Fitting a nanobody to a DNA-binding domain from Actinomycetota

A phenylalanine, set in a loop just after two prolines and a glycine, is the landmark of this site. The target is a methylated-DNA-[protein]-cysteine S-methyltransferase DNA binding domain-containing protein from Actinomycetota, and the binder is a 112-residue nanobody. All structures and outcomes here come from computation, not from experiment.

Target: MTPRAELVLERVRAIPPGFVRAYSDLDPGAPRFAGAVLSASDDPELPWHRVVRADGSVPKGARQRALLEAEEVPFRGDRVDMRAARIPSGADVASG

Starting nanobody: EVQLVESGGGLVQAGGSLRLSCVASGITVEDHALAWYRQPPGNERDWVATIYQERTRYADSVKGRFTVSRDNAKNTLYLQMNSLEPEDTATYYCWDYFNLIWGQGTLVTVSS

A model of the two together, with the target as the first chain:
Amino acid sequence: MTPRAELVLERVRAIPPGFVRAYSDLDPGAPRFAGAVLSASDDPELPWHRVVRADGSVPKGARQRALLEAEEVPFRGDRVDMRAARIPSGADVASG
Amino acid sequence: EVQLVESGGGLVQAGGSLRLSCVASGITVEDHALAWYRQPPGNERDWVATIYQERTRYADSVKGRFTVSRDNAKNTLYLQMNSLEPEDTATYYCWDYFNLIWGQGTLVTVSS
């Protein structure tokens, strides 16, 4: 596994329960690479459910939503309330 | 340059209390996502608490005993630790999610 992939996994493992990050928060230059790293991981303890799309949609559907709700992640309709729940990358702080 | 400096660790009797401080420079603690982690002797770093935008979250092992807070005027993150147990013995670190920066840590030893 490459050092870049290890960094993505470390960032995922650091997401606390009750919060989420977007794929771009894991690797700002390559969010699709971050998604590939998550998909390739077979670590049963990886909190993959805490990674969502930038618009708050949950790529794994009802299973992912149930895991997030058990951790009290707030939703607005079928999307995570990203303003309340997302820990953005430092590059995104100015947009806030 | 971003720096995080922890202090307030020490030896405390079981059942006692301590407040840890993490003084930040180069960032505004009010605007950042910040956390406390701890590393027990001979073990990996464990997540303790996170604060961002008025939301706080705690590890199950510390809920009801620990409180994370900020003092924006002093640019400082705090961890109030009550009802301390020997299992809370660890080096405590603050962490900035935005800059991916650790502090140097402060040692807390809880004696029985």

Numbering runs sequentially along each chain, without an antibody numbering scheme. The landmark is target Phe19, which the starting binder approaches with CDR2, its second binding loop, while CDR3 lies against target Pro16, Ile87 and Pro88. Every swap is made in the binder, and each trial is compared with the incumbent, the best design so far.

Trial 1. What happens with tryptophan in place of Gln53 and tyrosine in place of Phe98? Gln53 in CDR2 grazes target Arg83, while Phe98 in CDR3 rests on target Pro88, Gly90 and Val93. Result: The pair is predicted to be harmful, and no reliable pose emerges. A hydroxyl may suit that nonpolar patch poorly, but the bulky tryptophan could equally be responsible.

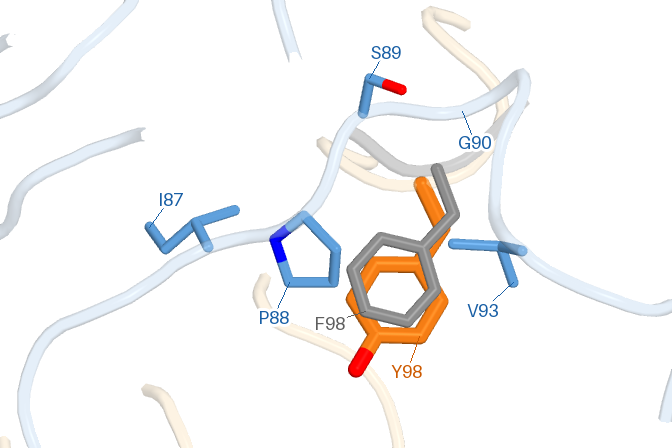
Tyrosine in place of Phe98 near target Pro88, Gly90 and Val93, with the old side chain gray, the new one orange and the target's residues blue. Only one of the repeated predictions is pictured each time, with dashes for its possible hydrogen bonds; a bond that most other predictions lack is treated as absent in the text.

Trial 2. How does phenylalanine fare in place of Tyr52, a CDR2 residue lying against target Phe19, Ile87 and Pro88? Result: The swap is predicted to be harmless but brings no gain, so the incumbent stays. The ring keeps target Ile87 and Pro88 and trades Phe19 for Arg86, suggesting that the hydroxyl is dispensable.

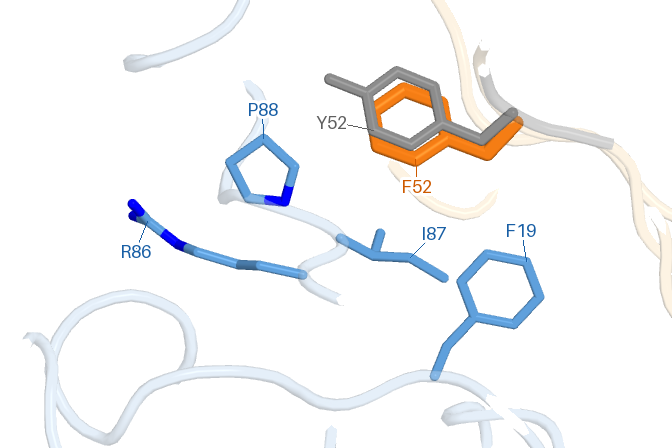
Phenylalanine in place of Tyr52, with target Phe19, Arg86, Ile87 and Pro88.

Trial 3. What comes of valine in place of Ala33 and alanine in place of Tyr97? Ala33 in CDR1 touches target Ile87, and Tyr97 in CDR3 covers target Pro16 and Ile87. Result: This design is predicted to bind worse, and its placement is uncertain. Alanine may leave too little nonpolar surface at 97, or valine may crowd position 33.

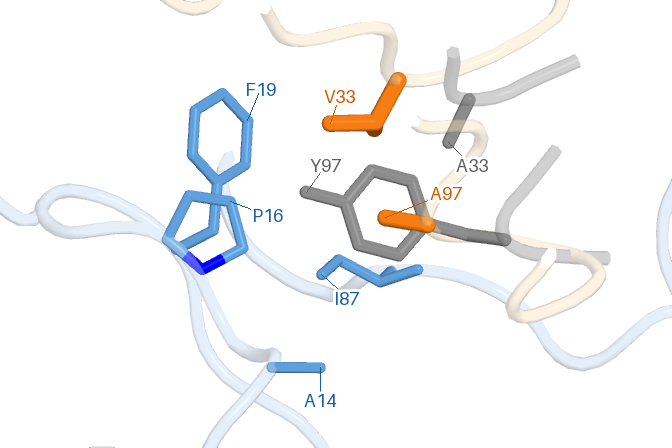
Alanine in place of Tyr97 and valine in place of Ala33, with target Ala14, Pro16, Phe19 and Ile87.

Trial 4. What does isoleucine do in place of Tyr52, whose ring meets target Phe19, Ile87 and Pro88? Result: It is expected to hurt badly, leaving no dependable pose. Since phenylalanine is tolerated, the position probably needs a flat aromatic face, which a branched hydrocarbon cannot supply.

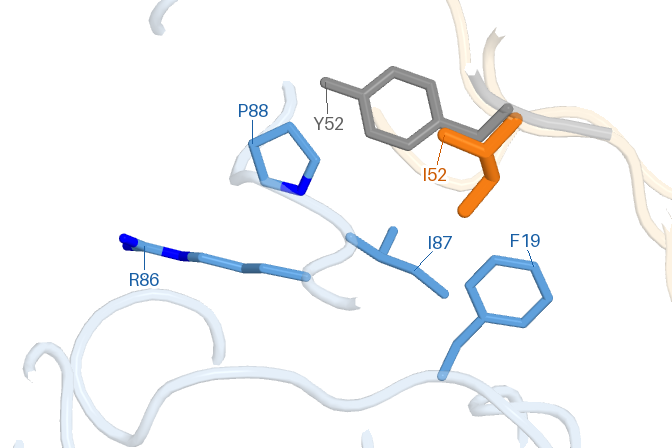
Isoleucine in place of Tyr52, with target Phe19, Arg86, Ile87 and Pro88.

Trial 5. What follows from serine in place of Thr50 and aspartate in place of Tyr97? Thr50 in CDR2 sits against target Pro16 and Phe19, and Tyr97 against target Pro16 and Ile87. Result: Together they are predicted to be harmful, and the complex cannot be modelled with confidence. Burying a charge among nonpolar residues is probably costly, though threonine's lost methyl group may matter too.

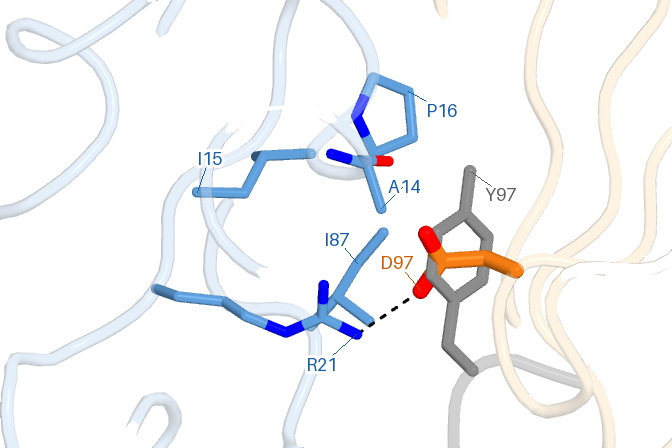
Aspartate in place of Tyr97, with target Ala14, Pro16, Arg21 and Ile87.

Trial 6. What about isoleucine in place of Ala33 and methionine in place of Arg57? Ala33 contacts target Ile87, while Arg57 in CDR2 lies along target Gly18 and Phe19 and hydrogen-bonds to the backbone of target Glu72. Result: The design is predicted to bind far worse, with no trustworthy pose. Crowding at 33 would fit trial 3 as well, but neither swap is tested alone.

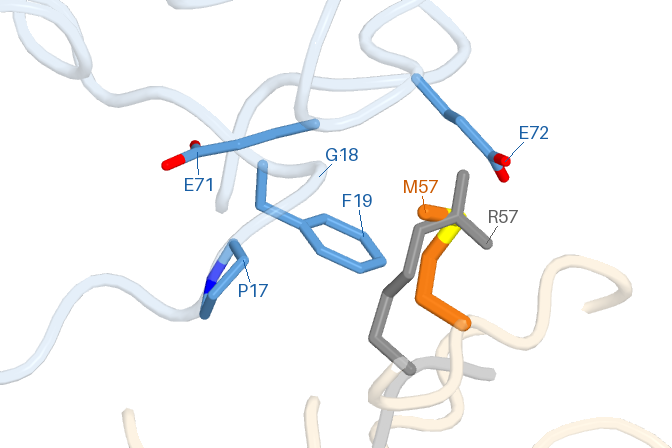
Methionine in place of Arg57, with target Pro17, Gly18, Phe19 and Glu72.

Trial 7. How does the binder take proline in place of Arg57 and methionine in place of Tyr97? The arginine meets target Gly18, Phe19 and Glu72, and the tyrosine target Pro16 and Ile87. Result: The combination is predicted to be harmless, only matching the incumbent, which stays. Pro57 retains just target Phe19, while Met97 spreads over target Ala14, Ile15, Pro16 and Ile87. Neither old side chain seems indispensable, although a gain could be masking a loss.

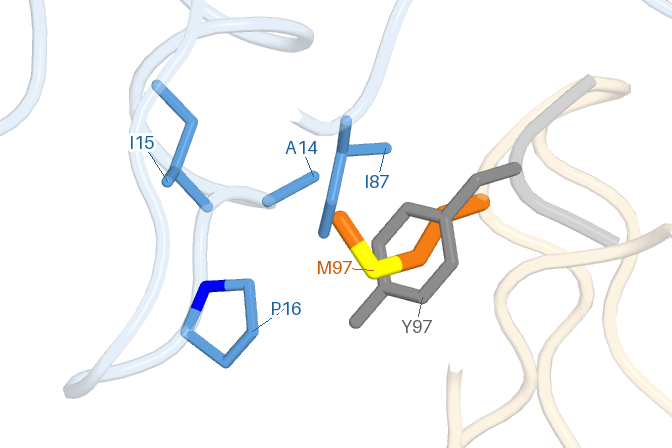
Methionine in place of Tyr97, with target Ala14, Ile15, Pro16 and Ile87.

Trial 8. What is the effect of isoleucine in place of Thr56 and methionine in place of Leu100? Thr56 in CDR2 has no lasting contact with the target, and Leu100 in CDR3 only brushes target Arg11. Result: The pair is predicted to be helpful, and this design becomes the incumbent. Met100 settles on Leu7 and Arg11 in a target helix, while Ile56 stays clear. Elsewhere, binder Tyr97 gains target Ala14 and binder Ala33 loses target Ile87. Methionine's flexible reach is a plausible cause, but the swaps are not separated.

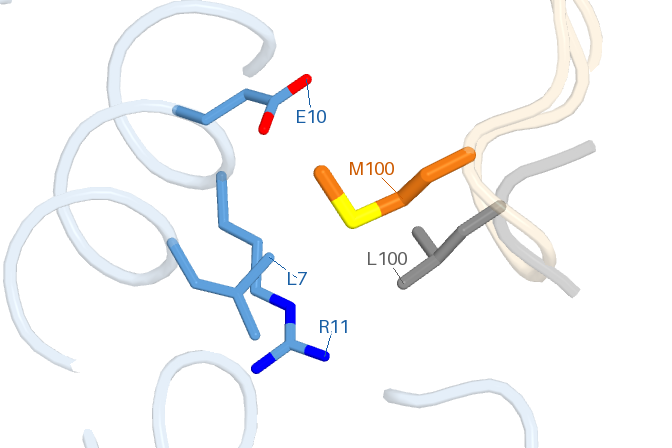
Methionine in place of Leu100, with target Leu7, Glu10 and Arg11.

Trial 9. What happens with serine in place of Thr50 and phenylalanine in place of Tyr97? Thr50 touches target Pro16 and Phe19. Tyr97 now touches target Ala14, Pro16 and Ile87 and hydrogen-bonds to the Ala14 backbone. Result: These swaps are expected to hurt greatly, and no convincing pose is found. They remove a packing methyl group and a hydrogen-bonding hydroxyl, and either loss could contribute.

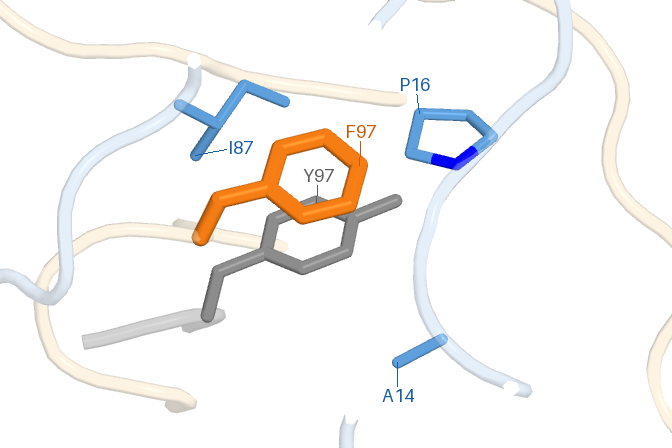
Phenylalanine in place of Tyr97, with target Ala14, Pro16 and Ile87.

Trial 10. What does methionine do in place of Asp31, a CDR1 residue with no regular target contact? Result: The swap is predicted to be harmless, without improving on the incumbent, and is not kept. Methionine makes no consistent contact either, so the position probably lies outside the interface.

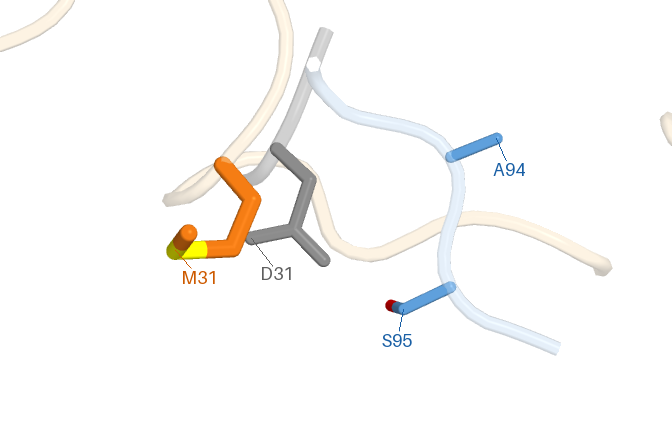
Methionine in place of Asp31, with target Ala94 and Ser95.

Trial 11. What comes of arginine in place of Gln53 and methionine in place of Arg57? Gln53 skims target Arg83, and Arg57 at this stage rests on target Gly18 and Phe19. Result: The design is predicted to bind better and takes over as the incumbent. Both new residues keep their predecessors' contacts, which leaves the gain unexplained. Met57's presence here hints that Ile33 was the difficulty in trial 6.

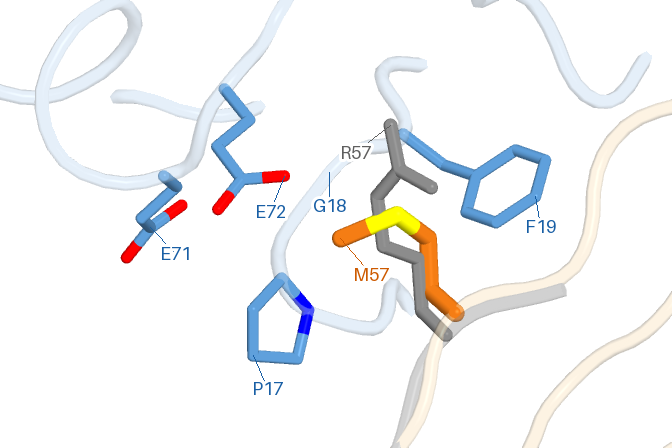
Methionine in place of Arg57, with target Pro17, Gly18, Phe19 and Glu72.

Trial 12. How do tyrosine in place of Arg53 and serine in place of Met57 fare? Arg53 just reaches target Arg83, and Met57 covers target Gly18 and Phe19. Result: The pair is expected to hurt. Tyr53 has no stable contact, and Ser57 keeps target Phe19 but gives up Gly18. New hydrogen bonds run from Ser57 to the target Pro17 backbone and from binder Tyr97 to the target Ala14 backbone, yet they apparently fail to make up for the lost contacts.

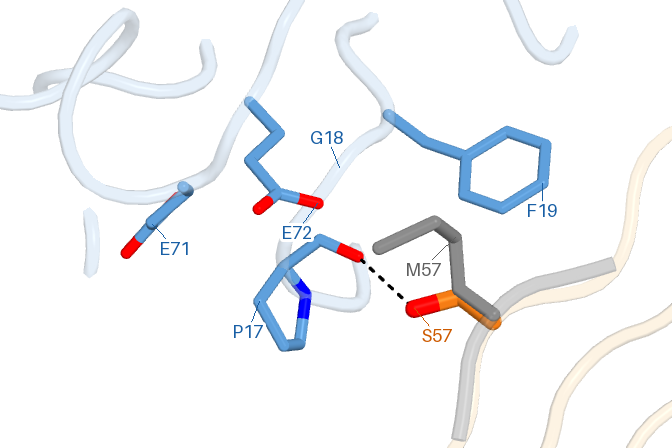
Serine in place of Met57, with target Pro17, Gly18, Phe19 and Glu72.

Trial 13. What about phenylalanine in place of Tyr97 and leucine in place of Phe98? Tyr97 contacts target Ala14, Pro16 and Ile87, and Phe98 target Pro88, Gly90 and Val93. Result: The combination is predicted to be very harmful. Phe97 keeps the same neighbors, but Leu98 loses target Gly90. Binder Met100 also leaves target Leu7, although binder Tyr52 and Arg55 pick up target Phe19 and Ala84, respectively. Leucine may cover its patch less well than a ring, but Phe97, also present in trial 9, could share the blame.

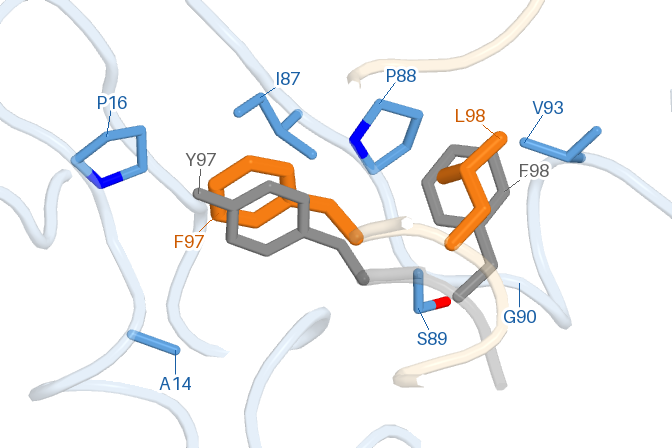
Phenylalanine in place of Tyr97 and leucine in place of Phe98, with target Ala14, Pro16, Ile87, Pro88, Gly90 and Val93.

Trial 14. What follows from serine in place of Arg55? This CDR2 arginine lies on target Phe19 and hydrogen-bonds to the backbones of target Gly18 and Glu72. Result: The design is predicted to bind much worse. Serine still touches target Phe19 and bonds to the target Ala84 backbone, but both original bonds vanish. Arginine's length and multiple hydrogen-bond donors probably let it bridge two target loops that serine cannot span.

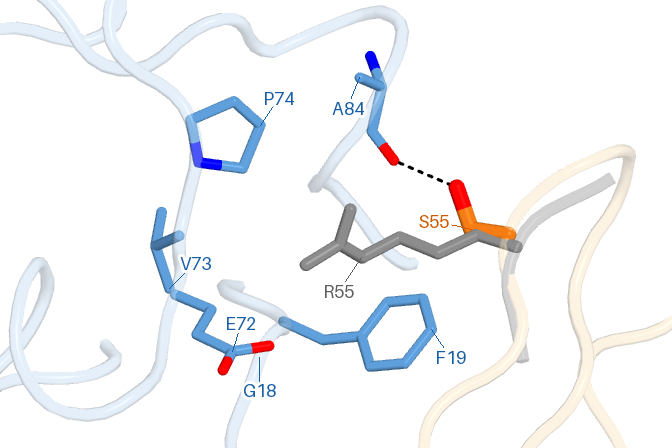
Serine in place of Arg55, with target Gly18, Phe19, Glu72 and Ala84.

Trial 15. What happens with phenylalanine in place of Arg55 and asparagine in place of Phe98? Arg55 engages target Gly18, Phe19 and Glu72, and Phe98 covers target Pro88, Gly90 and Val93. Result: The swaps are expected to hurt severely, and the binder cannot be reliably placed. A phenyl ring cannot supply arginine's hydrogen bonds, and polar asparagine likely suits a nonpolar patch poorly, so either could be responsible.

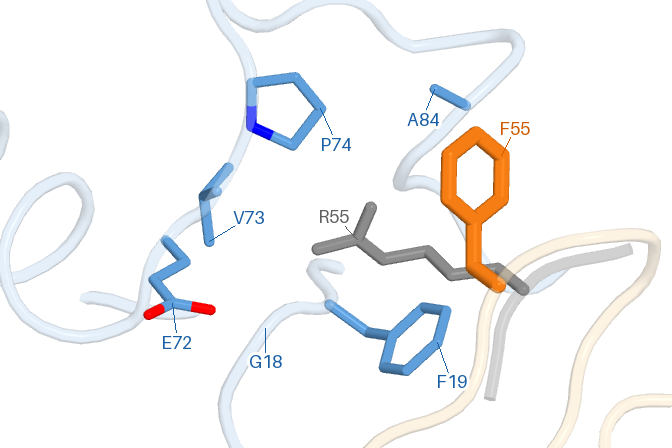
Phenylalanine in place of Arg55, with target Gly18, Phe19, Glu72 and Pro74.

Trial 16. What does valine do in place of Tyr97, which sits against target Ala14, Pro16 and Ile87? Result: The swap is predicted to be helpful and gives a new incumbent. Val97 keeps target Ala14 and Ile87 but releases Pro16. Binder Tyr52, Arg55 and Met57 gain target Phe19, Ala84 and Glu72, respectively, while binder Trp47 loses target Pro16 and binder Met100 loses target Leu7. A compact nonpolar side chain may let CDR2 seat more closely.

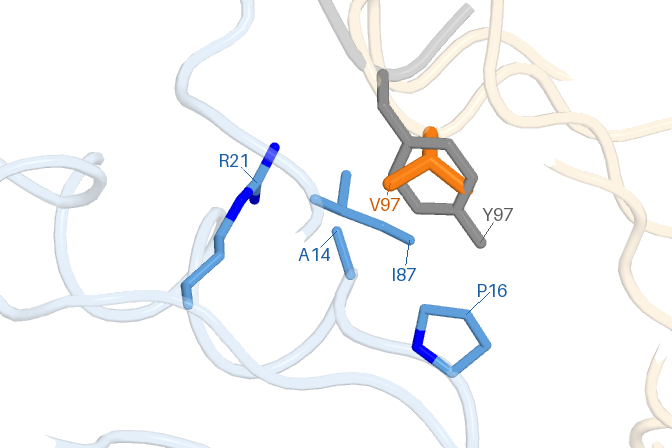
Valine in place of Tyr97, with target Ala14, Pro16, Arg21 and Ile87.

That last incumbent is the best design overall, carrying Arg53, Ile56, Met57, Val97 and Met100. It is predicted to bind far better than the starting nanobody, and its interface is modelled with confidence.

Final nanobody: EVQLVESGGGLVQAGGSLRLSCVASGITVEDHALAWYRQPPGNERDWVATIYRERIMYADSVKGRFTVSRDNAKNTLYLQMNSLEPEDTATYYCWDVFNMIWGQGTLVTVSS

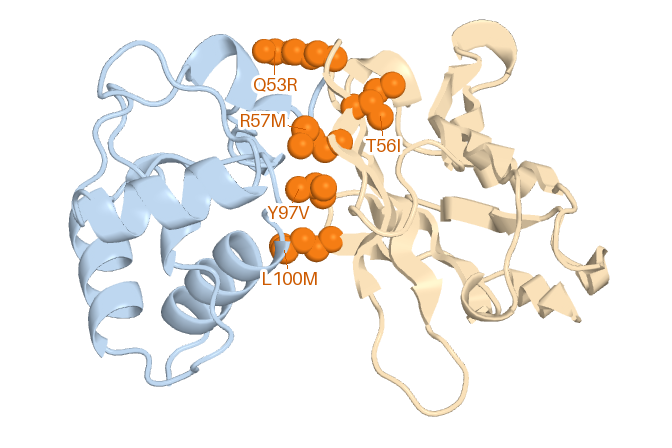
The whole final complex, with the target pale blue, the binder pale orange and the side chains that differ from the start as orange spheres.

The predictions favor a largely nonpolar binding surface anchored by hydrogen bonds to the target's backbone. The clearest preferences, each resting on single swaps, are for binder Arg55 bridging target Gly18 and Glu72, an aromatic ring at 52 against target Ile87 and Pro88, and a compact valine at 97 between target Ala14 and Ile87. Shortening 55 to serine or putting isoleucine at 52 is best avoided.

Paired swaps give softer support to binder Phe98 on the target's Pro88 to Val93 stretch, Thr50 and Met57 beside target Phe19, a small Ala33 by target Ile87, and Met100, which ends up on target Glu10, Arg11 and Ala14. They caution against enlarging 33, trimming 50 or 57 to serine, replacing Phe98, and using alanine, aspartate or phenylalanine at 97. In the binder's framework, Lys63 forms a salt bridge with target Glu72 while Asp60 places a like charge nearby, and neither position is tested.